Engineer: The binder, an antibody Fv, covers a surface of DNA polymerase III subunit chi formed by helices, strands and a long loop.

The target sequence is MAQTTFYHLDNNDERATTVIDKACQLAGELYQQGQRVFIATMDAKTSEAIDELMWQQPPAKFIPHNLQGEGPHYGAPIEIGHQPPQGRRHVLINLCHPLPPFAVNFSQIIDFIPSESEQKQQARERFHQCRVLNLAPQLHQD

The starting design is VH: EVQLVESGGGLVQPGGSLRLSCAASGFDARRSISHWVRQAPGKGLEWVASIIMSSGSTYYADSVKGRFTISADTSKNTAYLQMNSLRAEDTAVYYCARFDRRTYRTYWGQGTLVTVSS VL: DIQMTQSPSSLSASVGDRVTITCRASQSIYINLAWYQQKPGKAPKLLIYSADYLESGVPSRFSGSRSGTDFTLTISSLQPEDFATYYCQQYVPNTLTFGQGTKVEIK

The predicted pose of the binder on its target:
């Protein structure tokens, strides 16, 4: 039974880089919990930006990761890509709109509600899509 | 084929300078990380410096910080180590190594000897 | 910085012996650990990467394992060509650190 959590980005009004920062933070927390994560992006440019950000972290905050199609044998705990994932992972961090069809294959889904009005409306549409697909969407409570 | 060729080693007096080069082939330069690793006679391997080839971000061991500078020319797939204010304890074989971000593998050169003595 | 504590610093063994070398990382490095063999006058040779994945062309008598931050290199039956110094190395990307090495000598 899947669980889906939508995070408000209340301190970040408009920028994709804000969503990227939160996605990396949550990926790091999930890694520390022993989880394997797929970060789904819309395009190669966004995937590469996340990859570069994670490579530049100081050693104490390093998050083992690879771009889809790269990495060590059996892959790093965090995989980033813009194509349907091939391996089995329990957690999806979704940066796509609309919700990708492969989201139904994950037991935990993380999504975001940006402050910008168009992106917020898109997040409402994804929330509805999650209900239709029985992915049990909820808002994150601080 | 992967190749790493170090050059620029030699004999130098304390306080002197040397510049090492590591020419590489068989890598996508922008998808790799260059490292310098040294080994003093009879001692173990010691990491010296790294540069992320895509961003130019650099990292140094405390023992060389402020004296050594790593740099790169991605168009030539080459990394450099500028060594200033050399000390006797810097005497070592200096290896370049290249980490391939695509495969998570590190490849090594054959090393170049740096001797710092008066 | 990440510290790698390797033990023992040396050992004596005979051909055919099972040899075990350990490294402990000062913090989590996941599977980002490699094992190298080095013979005098030669560059280090990669044996194992990603903690337990054997490099191509390396004999199957070499194996690696991981338990949390503890990593082990095992040589199941030591051969004459295996007398060398062995290093563990973490490769979390913006720094590298090595264990101090283990010299495996003929008994």
């Amino acid at each position: 039974m899947a669980q889906t959590t939508f995070y408000h980005l209340d301190n970040n009004d408009e920028r994709a880089t804000t969503v990227i920062d939160k996605a990396c933070q949550l990926a790091g927390e999930l890694y520390q919990q022993g989880q394997r994560v797929f970060i789904a992006t819309m395009d190669a440019k966004t995937s590469e930006a996340i990859d570069e950000l994670m490579w530049q972290q100081p050693p104490a905050k390093f998050i083992p990761h690879n771009l889809q199609g790269e990495g060590p044998h059996y892959g790093a705990p965090i995989e980033i890509g813009h194509q349907p994932p091939q391996g089995r992972r329990h957690v999806l961090i979704n940066l796509c709109h609309p919700l990708p069809p492969f989201a139904v294959n994950f037991s935990q889904i993380i999504d975001f509600i940006p402050s910008e009005s168009e992106q917020k409306q898109q997040a409402r549409e994804r929330f509805h899509q999650c209900r239709v697909l029985n992915l049990a969407p909820q808002l994150h409570q601080d | 084929e992967v190749q790493l060729v170090e050059s620029g080693g030699g004999l130098v007096q304390p306080g002197g300078s040397l510049r090492l080069s590591c020419a590489a082939s068989g890598f996508d330069a922008r998808r790799s990380i260059s490292h310098w690793v040294r080994q003093a006679p009879g001692k173990g391997l010691e990491w010296v410096a790294s540069i992320i080839m895509s961003s130019g971000s650099t990292y140094y061991a405390d023992s060389v910080k402020g004296r050594f500078t790593i740099s790169a020319d991605t168009s030539k797939n080459t990394a450099y180590l500028q060594m200033n204010s050399l000390r006797a304890e810097d005497t070592a074989v200096y290896y370049c190594a290249r980490f391939d971000r695509r495969t998570y593998r590190t490849y090594w050169g054959q090393g170049t000897l740096v001797t710092v003595s008066s | 910085d990440i510290q790698m504590t390797q033990s023992p610093s040396s050992l004596s063994a005979s051909v055919g012996d099972r040899v075990t070398i350990t490294c402990r990382a000062s913090q989590s490095i996941y599977i980002n650990l490699a094992w190298y063999q080095q013979k005098p006058g030669k560059a280090p040779k990669l044996l194992i990467y990603s903690a337990d994945y054997l490099e191509s062309g390396v004999p199957s008598r070499f194996s690696g394992s991981r338990s949390g931050t503890d990593f082990t290199l095992t040589i199941s039956s030591l051969q004459p060509e295996d007398f060398a110094t062995y290093y563990c190395q973490q490769y979390v990307p913006n720094t590298l650190t090595f264990g101090q090495g283990t010299k495996v000598e003929i008994k």

What does that surface offer?

Analyst: A helix presents acidic D51 and E52 beside W55, followed by a stretch containing P59, F62 and P64, then the loop from E70 to P77. Binder residues are marked VH or VL and numbered sequentially along each chain; unmarked residues are the target's. All structures and outcomes here come from a prediction model, so real binding may differ.

Engineer: Do VH R101G and VL Y30W, in CDR-H3 and CDR-L1, strengthen or weaken the complex?

Analyst: They are predicted to weaken it. Glycine gives up the arginine's salt bridges to D51 and E52 and its packing on W55. Tryptophan still lies against the target's loop but loses the tyrosine's hydrogen bond to R36. Either change could be responsible.

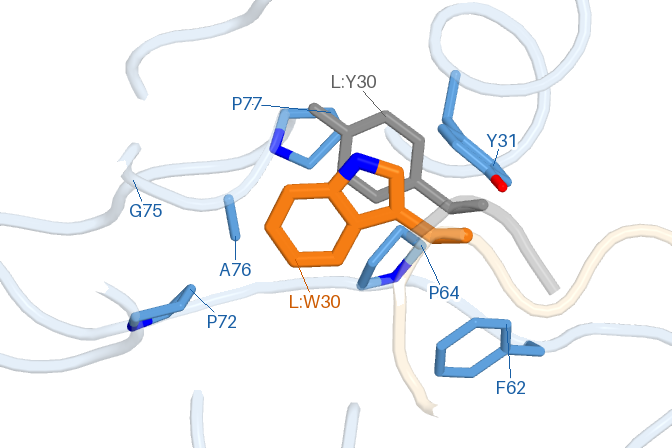
VL Y30W near P64, A76 and P77, with the old side chain gray, the new one orange and target residues blue. Only one of the repeated predictions is pictured each time, with dashes for its possible hydrogen bonds; the description keeps to bonds found in a majority of the models.

Engineer: Is the variant with VL Y30K alone a stronger binder?

Analyst: No, it is predicted to be far weaker. The tyrosine rests on P64, A76 and P77, whereas the lysine variant cannot be placed reliably. Plausibly, a flexible, positive side chain suits neither those nonpolar residues nor nearby R36.

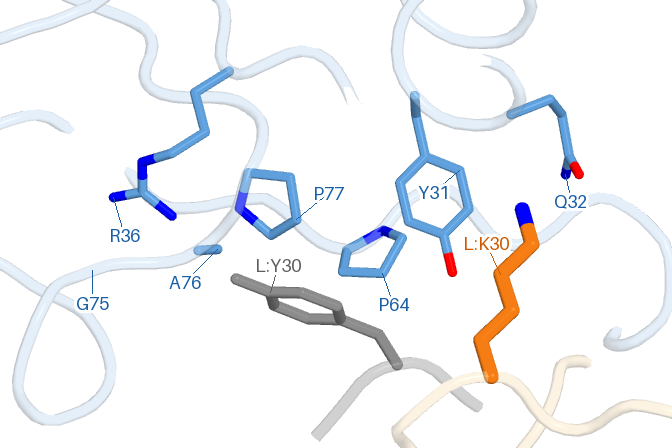
VL Y30K laid onto the parent's pose, near R36, P64 and P77.

Engineer: Would VH R31W with VL Y30A be preferred over the parent?

Analyst: No, the parent is expected to bind much better. In CDR-H1, tryptophan only grazes D51, where arginine forms salt bridges with D51 and E70. Alanine touches Y31 in place of the tyrosine's partners, and the binder shifts position. The two losses cannot be separated.

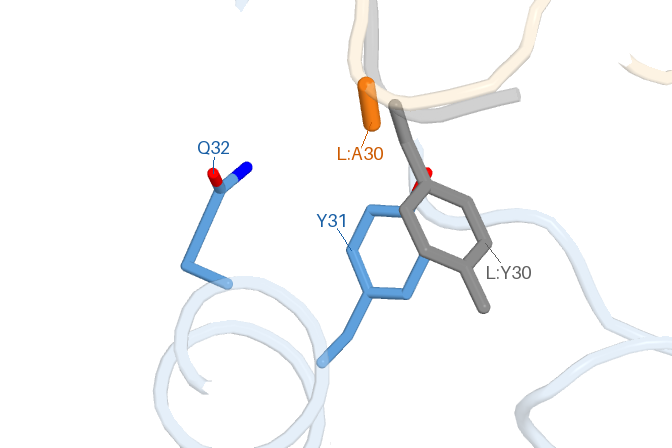
VL Y30A near Y31 and Q32, with the parent laid onto the new pose.

Engineer: After VH F99V and VH Y104V in CDR-H3, how well does it bind?

Analyst: Less well, by prediction. Both original rings lie against W55, and VH Y104 also reaches G71, P72 and the backbone of H65. The valines appear too short, leaving just a faint touch on P72.

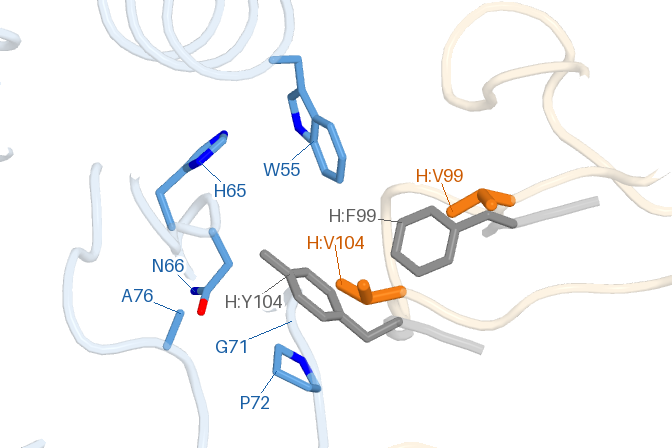
VH F99V and VH Y104V near W55, H65 and P72.

Engineer: What does VL N94H, in CDR-L3, do to the complex?

Analyst: It strengthens the modelled complex, so this variant becomes the parent. Histidine keeps the asparagine's contacts with P59 and the Q57 backbone, adding a hydrogen bond to the W55 backbone and packing on F62. A polar ring can do both jobs, which seems to outweigh some lost CDR-L1 contacts.

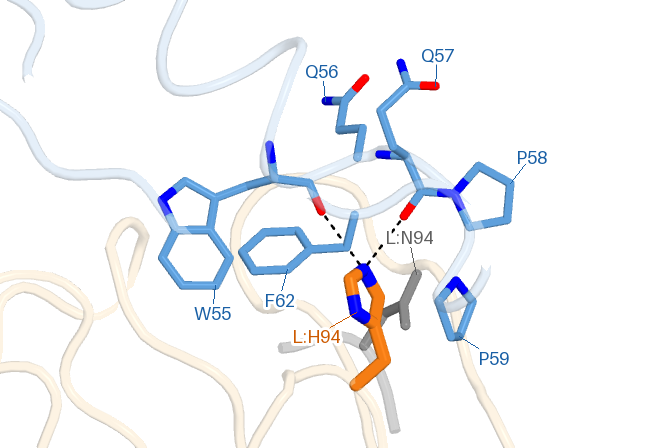
VL N94H near W55, Q57, P59 and F62.

Engineer: Do VH S57N in CDR-H2 and VL N32L in CDR-L1 make a stronger binder?

Analyst: Yes, stronger in the prediction, and both carry forward. The new asparagine only brushes Q56, where serine has no lasting contact. Leucine turns a marginal touch on P64 into nonpolar packing, while VL I31 and VL D52 pick up Y74. The leucine looks the likelier contributor, but neither change is tried alone.

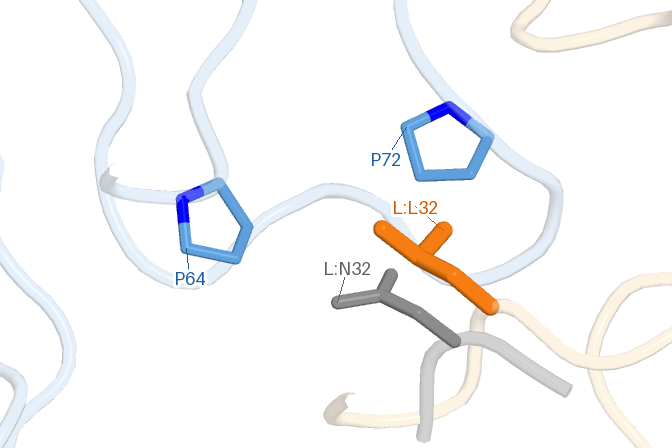
VL N32L near P64 and P72.

Engineer: Would VH T103V with VL D52L be preferred for engaging the target?

Analyst: No, the prediction favors the parent. In CDR-H3, valine skims G71 and P72 much as threonine does. In CDR-L2, leucine loses the aspartate's hydrogen bond and packing with Y74. That lost polar partner may explain the result, though VH I33 also comes away from W55.

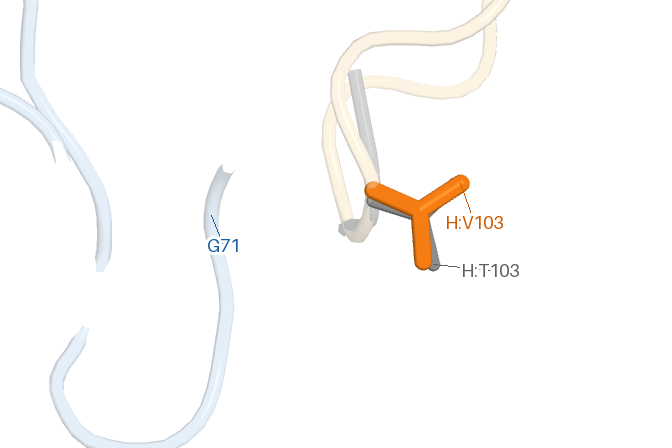
VH T103V beside G71.

Engineer: How well does it bind after VH I52L in CDR-H2 and VL V92I in CDR-L3?

Analyst: Probably better, according to the model, and this becomes the parent. Leucine settles against W55 and Q56, where the parent's isoleucine only grazes W55. VL I92 keeps the valine's contact with F62. Better nonpolar fit is a reasonable inference, with credit going to the pair.

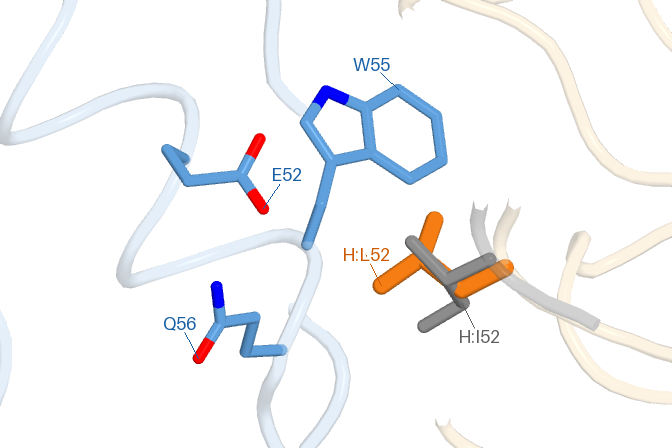
VH I52L near E52, W55 and Q56.

Engineer: Does VH Y104G strengthen or weaken the complex?

Analyst: It weakens it sharply in the prediction. Glycine loses the packing on W55 and the hydrogen bond to the H65 backbone, and scarcely meets G71 and P72. This lone change suggests that the tyrosine is an anchor, bridging the target's helix and loop.

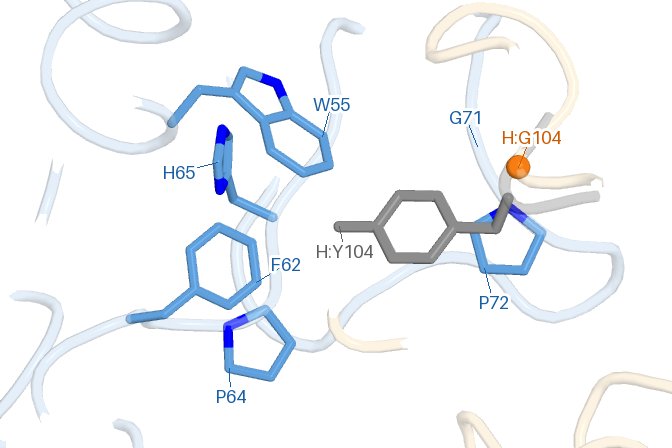
VH Y104G near W55, H65, G71 and P72.

Engineer: Is the variant with VH Y104D and VL S28N a stronger binder?

Analyst: No, it is computed to be weaker. Aspartate hydrogen-bonds to N66 and keeps P72, but abandons W55. In CDR-L1, the asparagine's backbone bonds to Y31, which serine hardly reaches. These new polar contacts apparently cannot replace the ring.

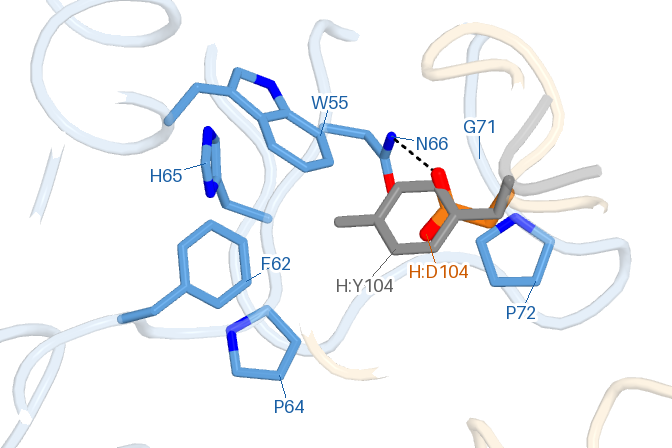
VH Y104D near W55, N66 and P72.

Engineer: Would VH R102K in CDR-H3 with VL Y53V in CDR-L2 be preferred over the parent?

Analyst: No, neither design is expected to bind better, so the parent stays. Lysine preserves the packing on E70 and the backbone hydrogen bond with G71, which needs no particular side chain. Valine keeps the tyrosine's contact with H73 and adds Y74.

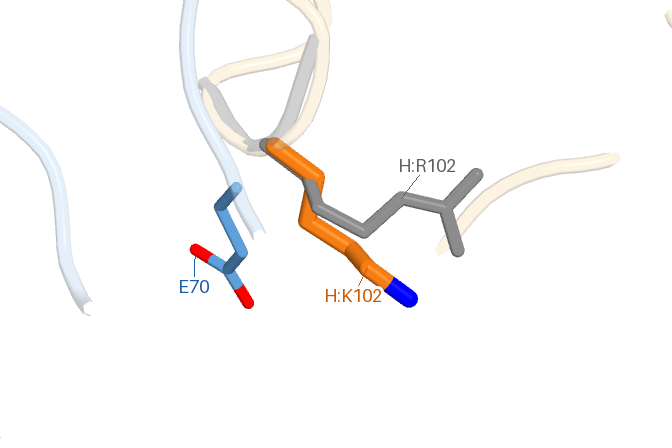
VH R102K beside E70.

Engineer: And how well does it bind after VH R102Y and VL Y53H?

Analyst: Probably less well, the model suggests. Tyrosine retains the E70 and G71 contacts, and histidine adds a hydrogen bond to H73, but VL D52 loses its hold on Y74. That loss, or removing a positive charge beside E70, might account for it.

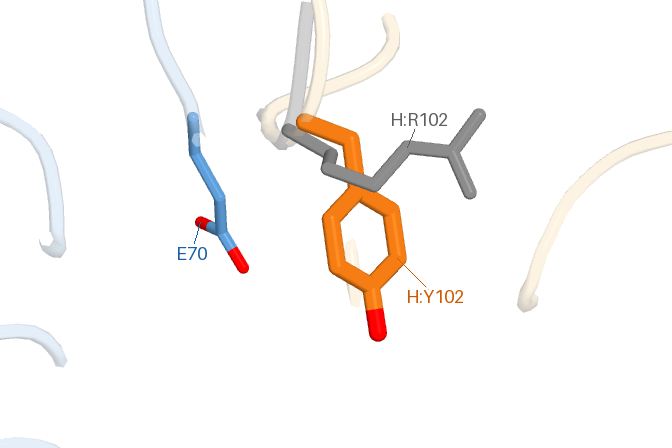
VH R102Y beside E70.

Engineer: Do VL Y30H and VL H94Y strengthen or weaken the complex?

Analyst: Neither, by prediction, and the parent is kept. VL H30 packs on Y31 and P77 but lacks the hydrogen bonds to R36 and the G75 backbone. VL Y94 keeps P59 and the W55 backbone while losing Q57 and F62. The contacts don't explain why these losses are tolerated.

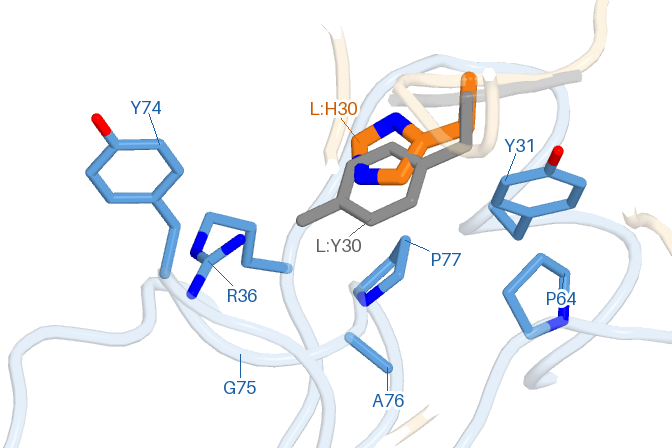
VL Y30H near Y31, R36 and P77.

Engineer: Do VL H94P and VL T95I, both in CDR-L3, give a stronger binder?

Analyst: No, it is expected to bind about as well, so neither is kept. Proline stays on P59 but loses F62 and the histidine's hydrogen bonds. Isoleucine packs against P59, which threonine only brushes, and VL S50 gains a bond to the H73 backbone. These gains may offset the losses.

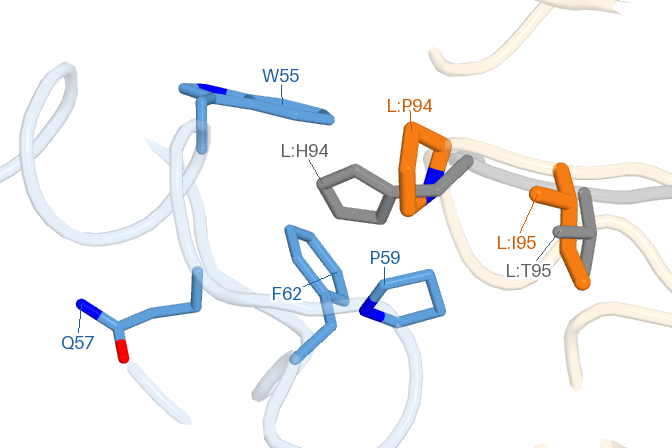
VL H94P and VL T95I near W55, Q57, P59 and F62.

Engineer: Which design is best overall?

Analyst: The one carrying VH I52L, VH S57N, VL N32L, VL V92I and VL N94H. It is predicted to bind far better than the start, with a confidently modelled interface.

Its sequence is VH: EVQLVESGGGLVQPGGSLRLSCAASGFDARRSISHWVRQAPGKGLEWVASILMSSGNTYYADSVKGRFTISADTSKNTAYLQMNSLRAEDTAVYYCARFDRRTYRTYWGQGTLVTVSS VL: DIQMTQSPSSLSASVGDRVTITCRASQSIYILLAWYQQKPGKAPKLLIYSADYLESGVPSRFSGSRSGTDFTLTISSLQPEDFATYYCQQYIPHTLTFGQGTKVEIK

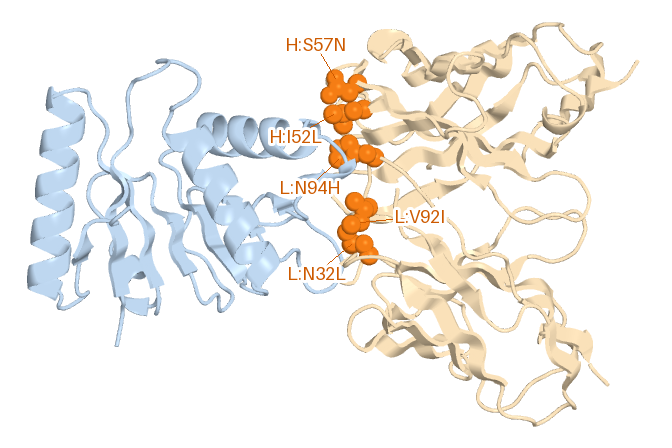
The final complex, with the target pale blue, the binder pale orange and side chains that differ from the start as orange spheres.

Engineer: What does this target want from a binder?

Analyst: The predictions favor hydrophobic enclosure of W55, with tyrosine at VH 104, supported by VH F99 and VH L52. They favor a ring at VL 30, nonpolar side chains at VL 32 and VL 92 against P64 and F62, and histidine over asparagine at VL 94, though other residues pass there in combination.

Evidence from paired changes also supports arginines at VH 31 and VH 101 facing the acidic residues, a positive side chain at VH 102, and aspartate at VL 52 for Y74. The clearest things to avoid are lysine at VL 30 and stripping the ring from VH 104, whose loss is never made good in these variants.